# A minibinder along a strand edge of a phage tail protein

This site on a phage tail protein poses a mixed chemical problem. An exposed strand offers backbone hydrogen bonds, but its side chains run from hydrophobic to densely charged, with an aromatic patch alongside. A binder has to pair with the strand while accommodating both kinds of surface.

Target: MPGMNPNEIRVAGTGRILTAPLGTTVPADVSTAWAAAWKDLGYTSTDGIKFNKKDKIDPVDTWQSVSPARFVYSDRDLTVKFQLLQLNEDTLPFFFGGDAVTETAAGSKVYRYELDSEPKKDERMLGVEFADGDVIKYRFIIRRGQVTETEELQLTRTAAVRLGVTFTALAVDNDTPLATWLMNDPAFAGS

Starting 65-residue binder: DNLFPFNISITGRVRRKKPDGSIEEIEFEKTVSFEEGKQSFAEFFRQFLEADEEMDREVEEFMNQ

A model of the two together, with the target as the first chain:
């Protein structure tokens, strides 16, 4: 067997970004399989994933306004930015926001995607999964959101396709978290 | 599959009413970055959680001026 060198074997870190229709079952931990409706969006750029959590914090105005240190968190925005490197039946509708890619006729092997003249809501779930080594795993889940911004799509002979998106989380209701992190890392064993 | 660099920005736009009735507004921002090989992801995530808690403390201090 040529070329086997144990010192060059790397533990592969793996990362996935997935999407699903609203209401799809979310995994309860880091080891439960993603339900079948979750679709892997493929490779992402080396620029990685950028999260932005923005809180709006306002004073509480009451008829008793005697306390100067009263405030309330009135709004929270969460966005996730990343670049997809593959153009396929899953990424194209995700990027543009719209209906699925369809085969024009059964067995034709000709596929069609139609971008509607009118914008419409394309609300989805977003999942991010990655590992630190073979055992420690992380998942990040947004139960409701949509792509709200896209980077200019360039089609060139020399550059890989890059589908840059900003995915904005939307509140489901008052009892549902805006986002959830799941992890099995013992560093979080505080109890 | 690939490894993800991560950046998390935490911002707070905070308003308070001063004793003279005027409104003071400031913005807090904290950024936490992960680079593989420089730290574990757990250390990065702990830094994110600590930054979030620190912002809450800074907001409380600002509101109590």
């Amino acid at each position: 067997m040529p070329g086997m060198n144990p010192n060059e074997i790397r533990v592969a870190g793996t990362g996935r970004i997935l999407t699903a229709p609203l209401g799809t079952t979310v995994p309860a931990d880091v080891s439960t399989a993603w339900a079948a409706a979750w679709k892997d969006l493929g490779y992402t750029s080396t620029d990685g994933i950028k999260f932005n959590k923005k809180d709006k914090i306002d004073p509480v105005d009451t008829w008793q306004s005697v306390s100067p240190a009263r405030f309330v968190y009135s709004d929270r925005d969460l966005t996730v930015k990343f670049q997809l490197l593959q153009l396929n039946e899953d990424t194209l509708p995700f990027f543009f926001g719209g209906d699925a890619v369809t085969e024009t006729a059964a067995g034709s092997k000709v596929y069609r995607y139609e971008l509607d003249s009118e914008p419409k809501k394309d609300e989805r779930m977003l999942g991010v999964e990655f590992a630190d080594g073979d055992v420690i795993k992380y998942r990040f889940i947004i139960r409701r959101g949509q792509v709200t911004e896209t980077e200019e799509l360039q089609l060139t002979r020399t550059a890989a396709v890059r589908l840059g998106v900003t995915f904005t989380a939307l509140a489901v209701d008052n009892d549902t978290p805006l986002a959830t992190w799941l992890m099995n890392d013992p560093a979080f064993a505080g109890s | 599959d690939n490894l993800f660099p991560f950046n998390i920005s935490i911002t707070g736009r905070v308003r308070r009413k001063k004793p003279d009735g005027s409104i003071e507004e400031i913005e807090f921002e904290k950024t936490v970055s992960f680079e593989e090989g420089k730290q574990s992801f757990a250390e990065f995530f702990r830094q994110f959680l600590e930054a979030d808690e620190e912002m809450d403390r800074e907001v409380e201090e600002f509101m109590n001026q």

The binder lays its first strand along target I49 to I57 and rests a helix on target F130, W181, F188 and F71. All structures and effects here come from a model's prediction of the interface, not from measurement. Mutations are always in the binder, and each mutant is built on and compared with the running best.

## The paired strand and its flanking helix

R13→Q replaces an arginine that bonds through its backbone to target D55 and I57 and lies near the like charge of target K54. Predicted affinity rises, and the mutant becomes the running best. Glutamine keeps the pairing and packs on K54, while binder E27 gains a salt bridge to that lysine. Relief of charge repulsion is the likely reason.

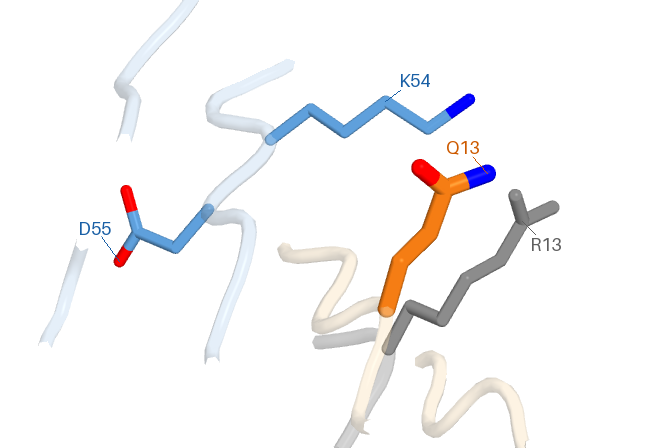
R13→Q beside target K54 and D55, with the old side chain gray, the new one orange and target residues blue. Dashes in these pictures mark polar contacts in a single prediction; a bond that most other predictions lack is treated as absent in the text.

D56→E lengthens a helix residue that hydrogen-bonds to target Y73. Predicted affinity holds steady. Glutamate only grazes Y73, so that bond seems dispensable.

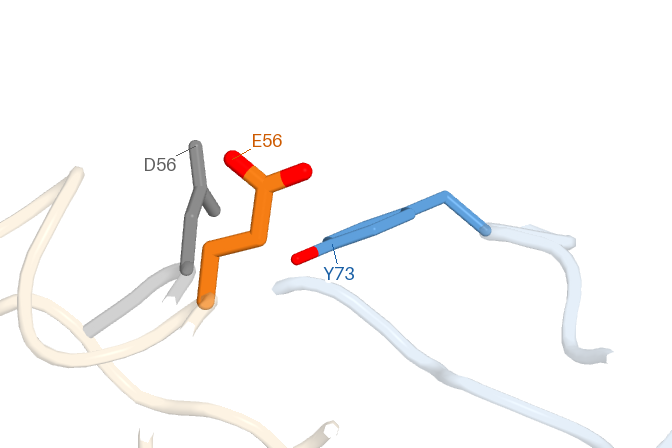
D56→E beside target Y73.

F6→Y adds a hydroxyl to a ring lying on target I49, F51 and F130. By the model, binding is about as likely as before. Tyrosine loses the two aromatic contacts but still packs on I49 and bonds to its backbone, which may compensate.

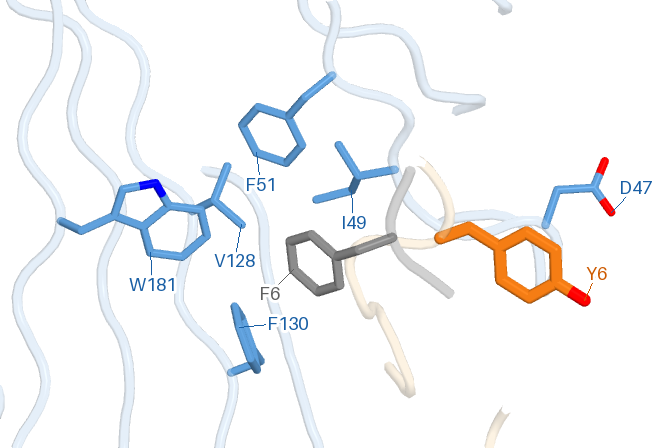
F6→Y near target I49, F51 and F130.

G12→K + R15→K + A42→F spans strand and helix. G12 skims target D55 and I57, R15 pairs with I57 and salt-bridges to target D58, and A42 touches target F188. This mutant is more likely to bind, by the model, and becomes the running best. K12 salt-bridges to D55 despite the nearby target K53, K15 keeps only its backbone pairing, and F42 covers target A187 as well as F188. The new bridge or the wider hydrophobic contact could be responsible.

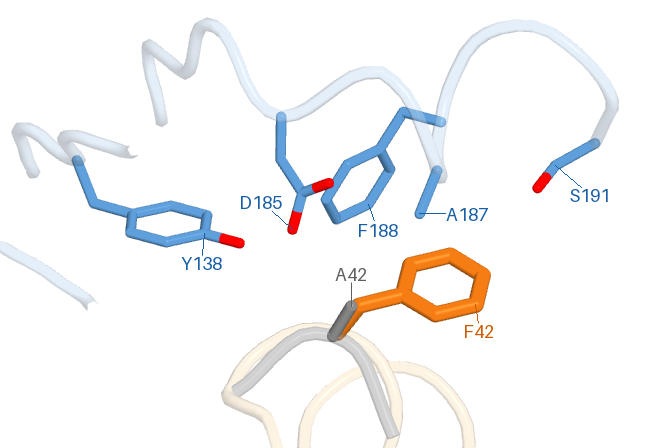
A42→F near target D185, A187 and F188.

I10→N alters a strand residue in marginal contact with target N52 and K53. Predicted affinity falls. Asparagine hydrogen-bonds to K53, but binder S9 and T11 each lose a bond to N52. Isoleucine favors strand structure and may hold its neighbors in place.

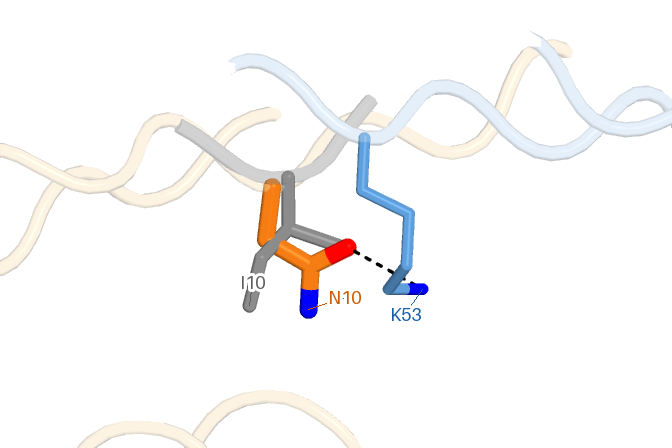
I10→N beside target K53.

## The two ends of the strand

F4→Y changes a loop residue resting on target G15, I49, V128 and F130. The model finds little difference in binding. Tyrosine packs on target G48 instead, suggesting that this loop has more than one workable arrangement.

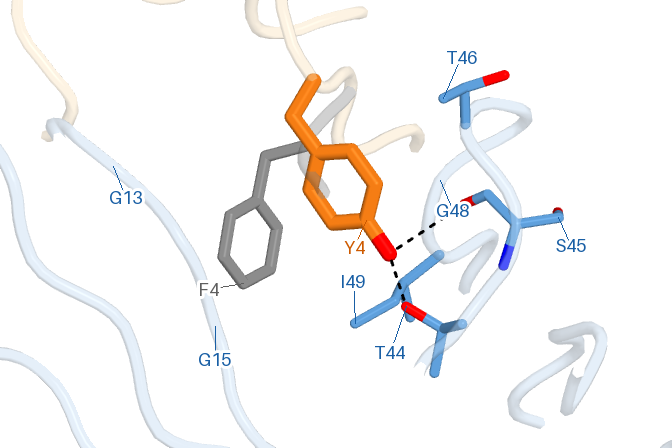
F4→Y near target G15, G48 and I49.

K17→V shortens a residue that brushes target P59 and D61. Predicted affinity stays level. Valine barely reaches P59, so the position probably contributes little to the interface.

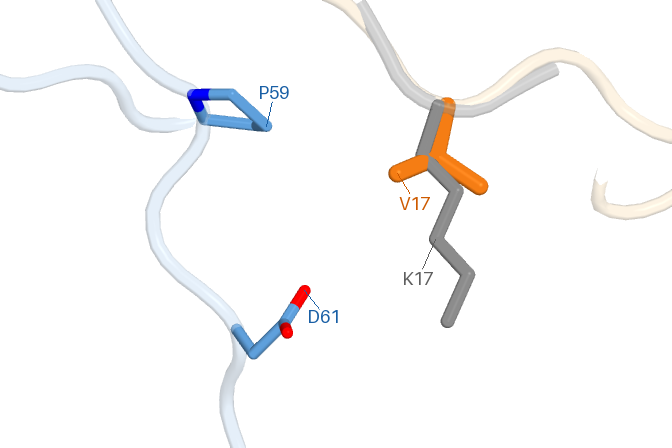
K17→V near target P59 and D61.

## The strand's center and the aromatic patch

In T11→K + F42→M, the threonine pairs with target K53 and D55, hydrogen-bonds to N52 and packs on K54, while the phenylalanine covers target A187 and F188. Predicted affinity falls sharply. Both replacements keep the packing, but K11 loses the N52 bond. A positive charge among target lysines may be costly, as may losing the ring at 42.

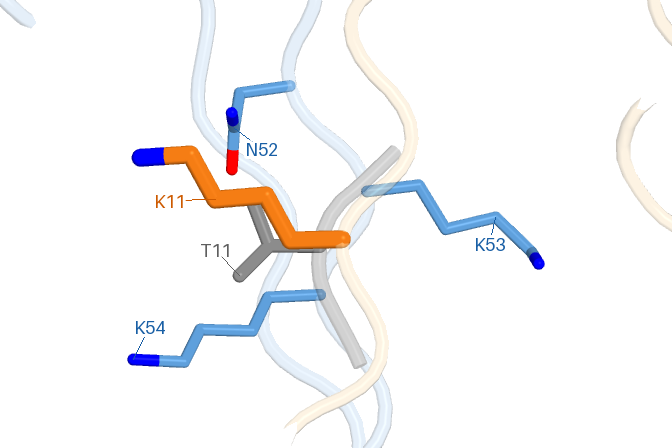
T11→K beside target N52, K53 and K54.

S9→T + V14→A changes a serine that pairs with target F51 and K53 and hydrogen-bonds to N52, and a valine touching target I57. Predicted affinity rises, making this the running best. T9 keeps the pairing and now packs on N52, A14 still touches I57, and binder L3 settles onto target R16, I17 and I49. Threonine's preference for strands may help, though neither mutation is tested alone.

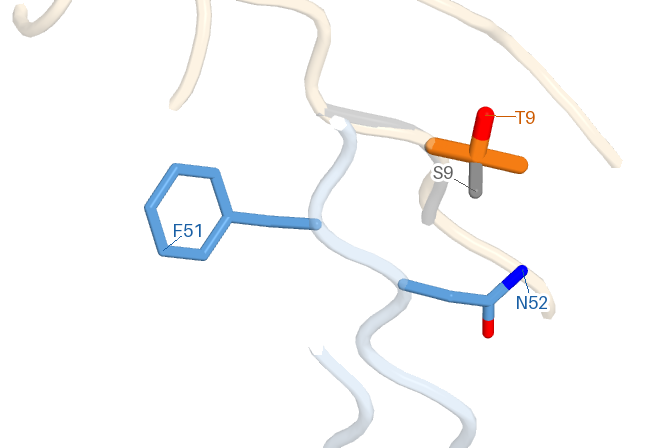
S9→T beside target F51 and N52.

A14→T enlarges the alanine lying against target I57. The mutant is less likely to bind, by the model. Threonine keeps that contact and adds a bond to the I57 backbone, but binder L3 loses target R16, I17 and T44. A polar group may suit this hydrophobic neighbor poorly.

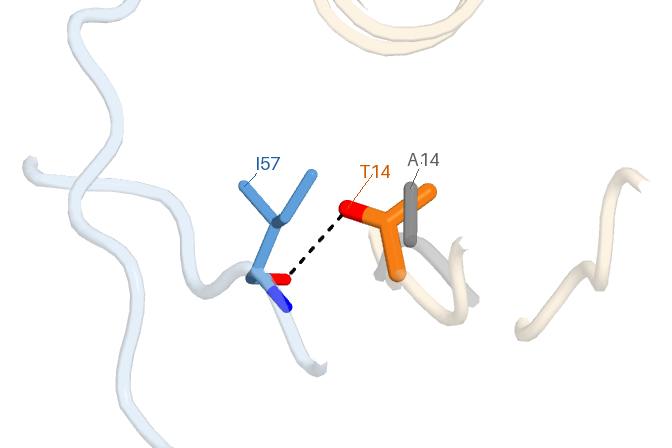
A14→T beside target I57.

## Loops and charged side chains

N2→L + Q13→R + D52→E alters three polar contacts: N2 bonds through its backbone to target T44, Q13 hydrogen-bonds to target K54, and D52 salt-bridges to target K53. Predicted affinity drops. E52 keeps the bridge, but L2 leaves T44, binder L3 loses packing, and R13 again puts positive charge by K54. That repulsion plausibly contributes, in keeping with the earlier effect of R13→Q.

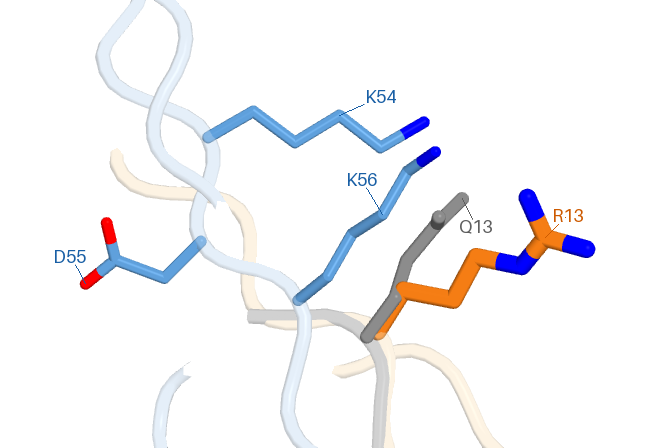
Q13→R near target K54, D55 and K56.

S40→T + D52→E modifies a loop serine that grazes target D132 and the aspartate bridging to target K53. Predicted affinity is essentially unchanged, although binder L3 loses several contacts. T40 remains peripheral and E52 keeps the bridge, so either acid appears to serve.

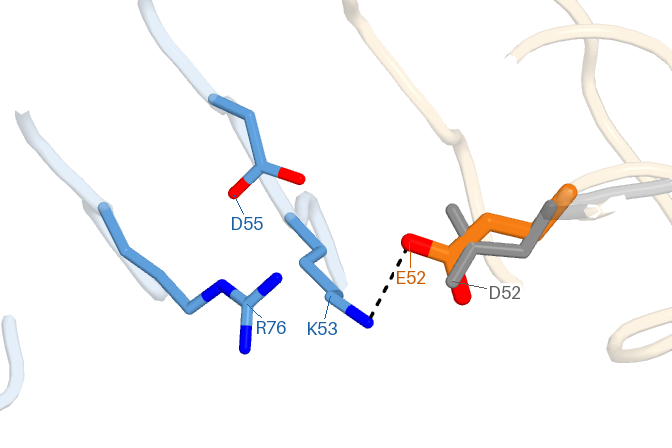
D52→E near target K53, D55 and R76.

K15→I + E36→Q + F45→K replaces a lysine paired with target I57, a glutamate barely reaching target R10, and a ring lying on target W181 and F188. By the model, binding becomes far less likely. No reliable bound arrangement emerges, so there are no new contacts to read. Putting charge into the aromatic patch is a plausible but unproven cause.

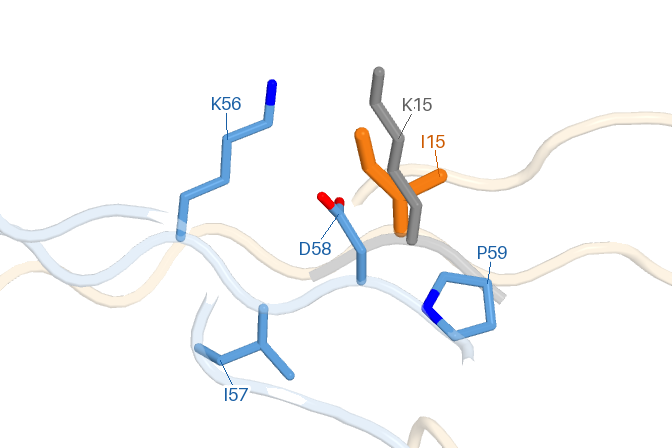
K15→I near target K56, I57, D58 and P59.

With K12→M + E36→N + V59→M, the old residues respectively salt-bridge to target D55, graze target R10 and pack on target I57. Predicted affinity falls steeply. Both methionines touch I57, while N36 has no lasting contact. Losing the D55 bridge may matter, as may crowding around I57, which binder A14 no longer touches.

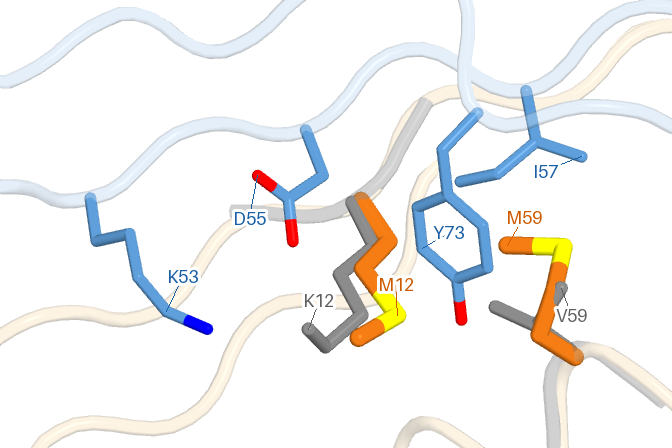
K12→M and V59→M near target K53, D55, I57 and Y73.

## Side-chain packing across strand, loops and helix

T11→G + E36→G + F42→Y changes residues that pack on target K54, skim target R10, and cover target A187 and F188, respectively. The model rates binding as less likely. G11 keeps its backbone pairing but loses K54, G36 makes no stable contact, and Y42 retains both partners. Two glycines may loosen the binder, or the hydroxyl may be unwelcome.

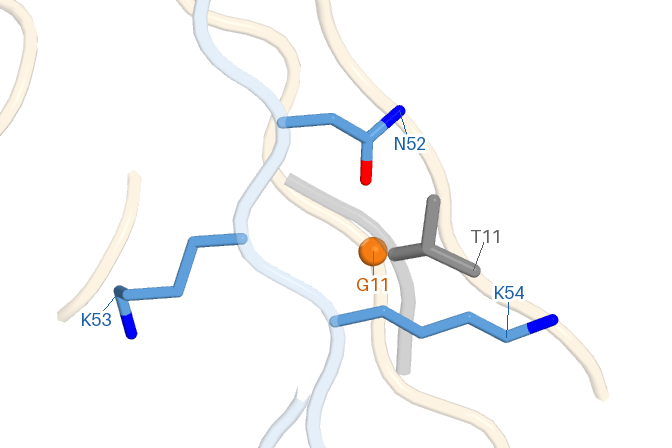
T11→G beside target N52, K53 and K54.

In D1→S + L3→K + Q13→R, D1 brushes target Y43 and T44, L3 packs on target G15, R16, I17, T44 and I49, and Q13 bonds to target K54. Predicted affinity declines. S1 has no steady partner, K3 only grazes target G13, and R13 keeps just its backbone pairing. Losing the leucine's packing and the glutamine's bond could both contribute.

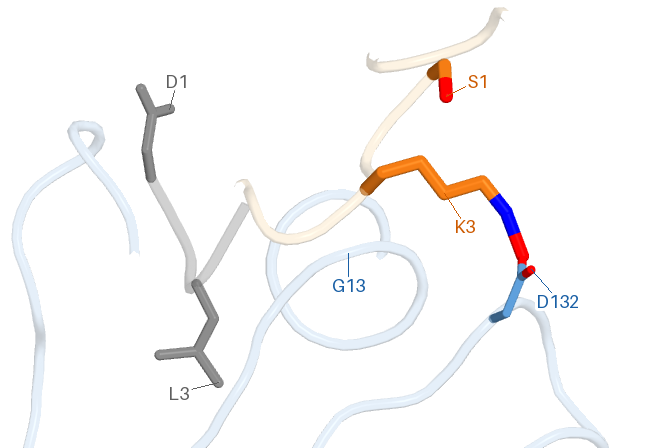
L3→K and D1→S near target G13 and D132, with the old binder laid onto the new pose.

S40→G + F42→I + F45→Y alters the serine near target D132 and two rings, F42 on target A187 and F188, and F45 on target W181 and F188. This mutant is much less likely to bind, by the model. G40 loses its slight contact and I42 keeps both partners, but Y45 no longer packs on W181. Poorer coverage of the aromatic patch is a possible explanation.

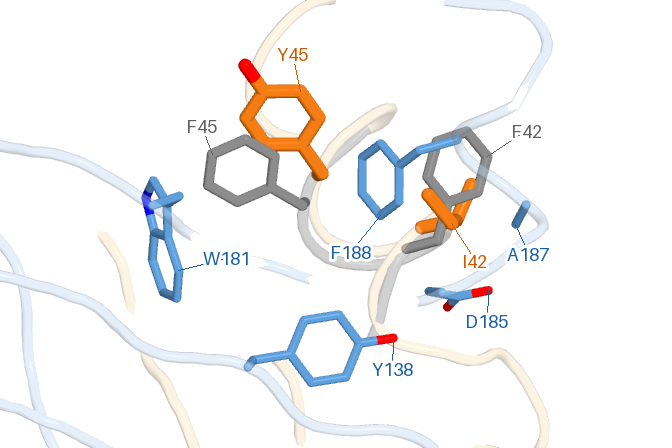
F42→I and F45→Y near target W181, A187 and F188.

Q13→Y + M63→L replaces the glutamine bonded to target K54 and a methionine spanning target I57 and F71. Predicted affinity suffers a large fall. Y13 trades K54 for packing on target K56, L63 retains only F71, and binder L3 loses packing. Either substitution could be responsible.

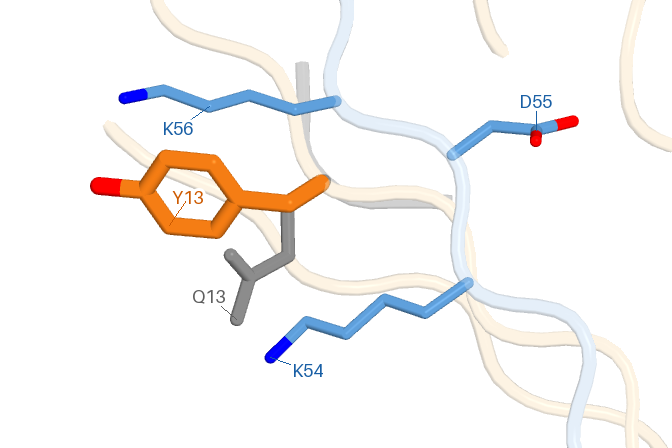
Q13→Y near target K54, D55 and K56.

## What this target wants

The best design overall carries S9→T + G12→K + R13→Q + V14→A + R15→K + A42→F. It has a confidently modelled interface and is far more likely to bind than the start, by the model.

Final binder: DNLFPFNITITKQAKRKKPDGSIEEIEFEKTVSFEEGKQSFFEFFRQFLEADEEMDREVEEFMNQ

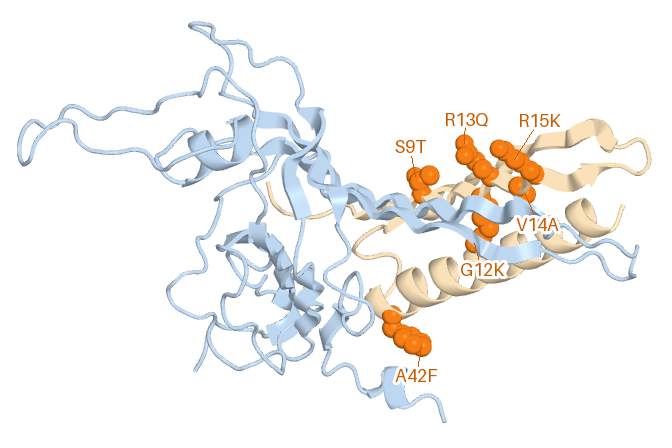
The final complex, with the target pale blue, the binder pale orange and side chains that differ from the start as orange spheres.

The predictions favor continuous backbone pairing between binder positions 5 to 15 and target I49 to I57. The clearest side-chain preferences, each tested alone, are glutamine over arginine at 13 beside target K54, isoleucine over asparagine at 10, and alanine over threonine at 14. Threonines at 9 and 11 and a lysine at 12 facing target D55 also appear favorable, though that evidence comes from combined mutations.

Around the strand, the favored design places leucine at 3 against target I17 and I49, phenylalanines at 41, 42 and 45 over the aromatic patch, and V59 and M63 against target I57. Of these, 41 is untested and the rest change only in combinations. An acid at 52 meets target K53, while positions 4, 6, 17 and 56 tolerate the substitutions tried.

The predictions argue against positive charge beside target K54 and, less directly, against charged or polar groups on the aromatic patch. They also caution against chasing extra hydrogen bonds, since those gained at 10 and 14 both come with lower predicted affinity.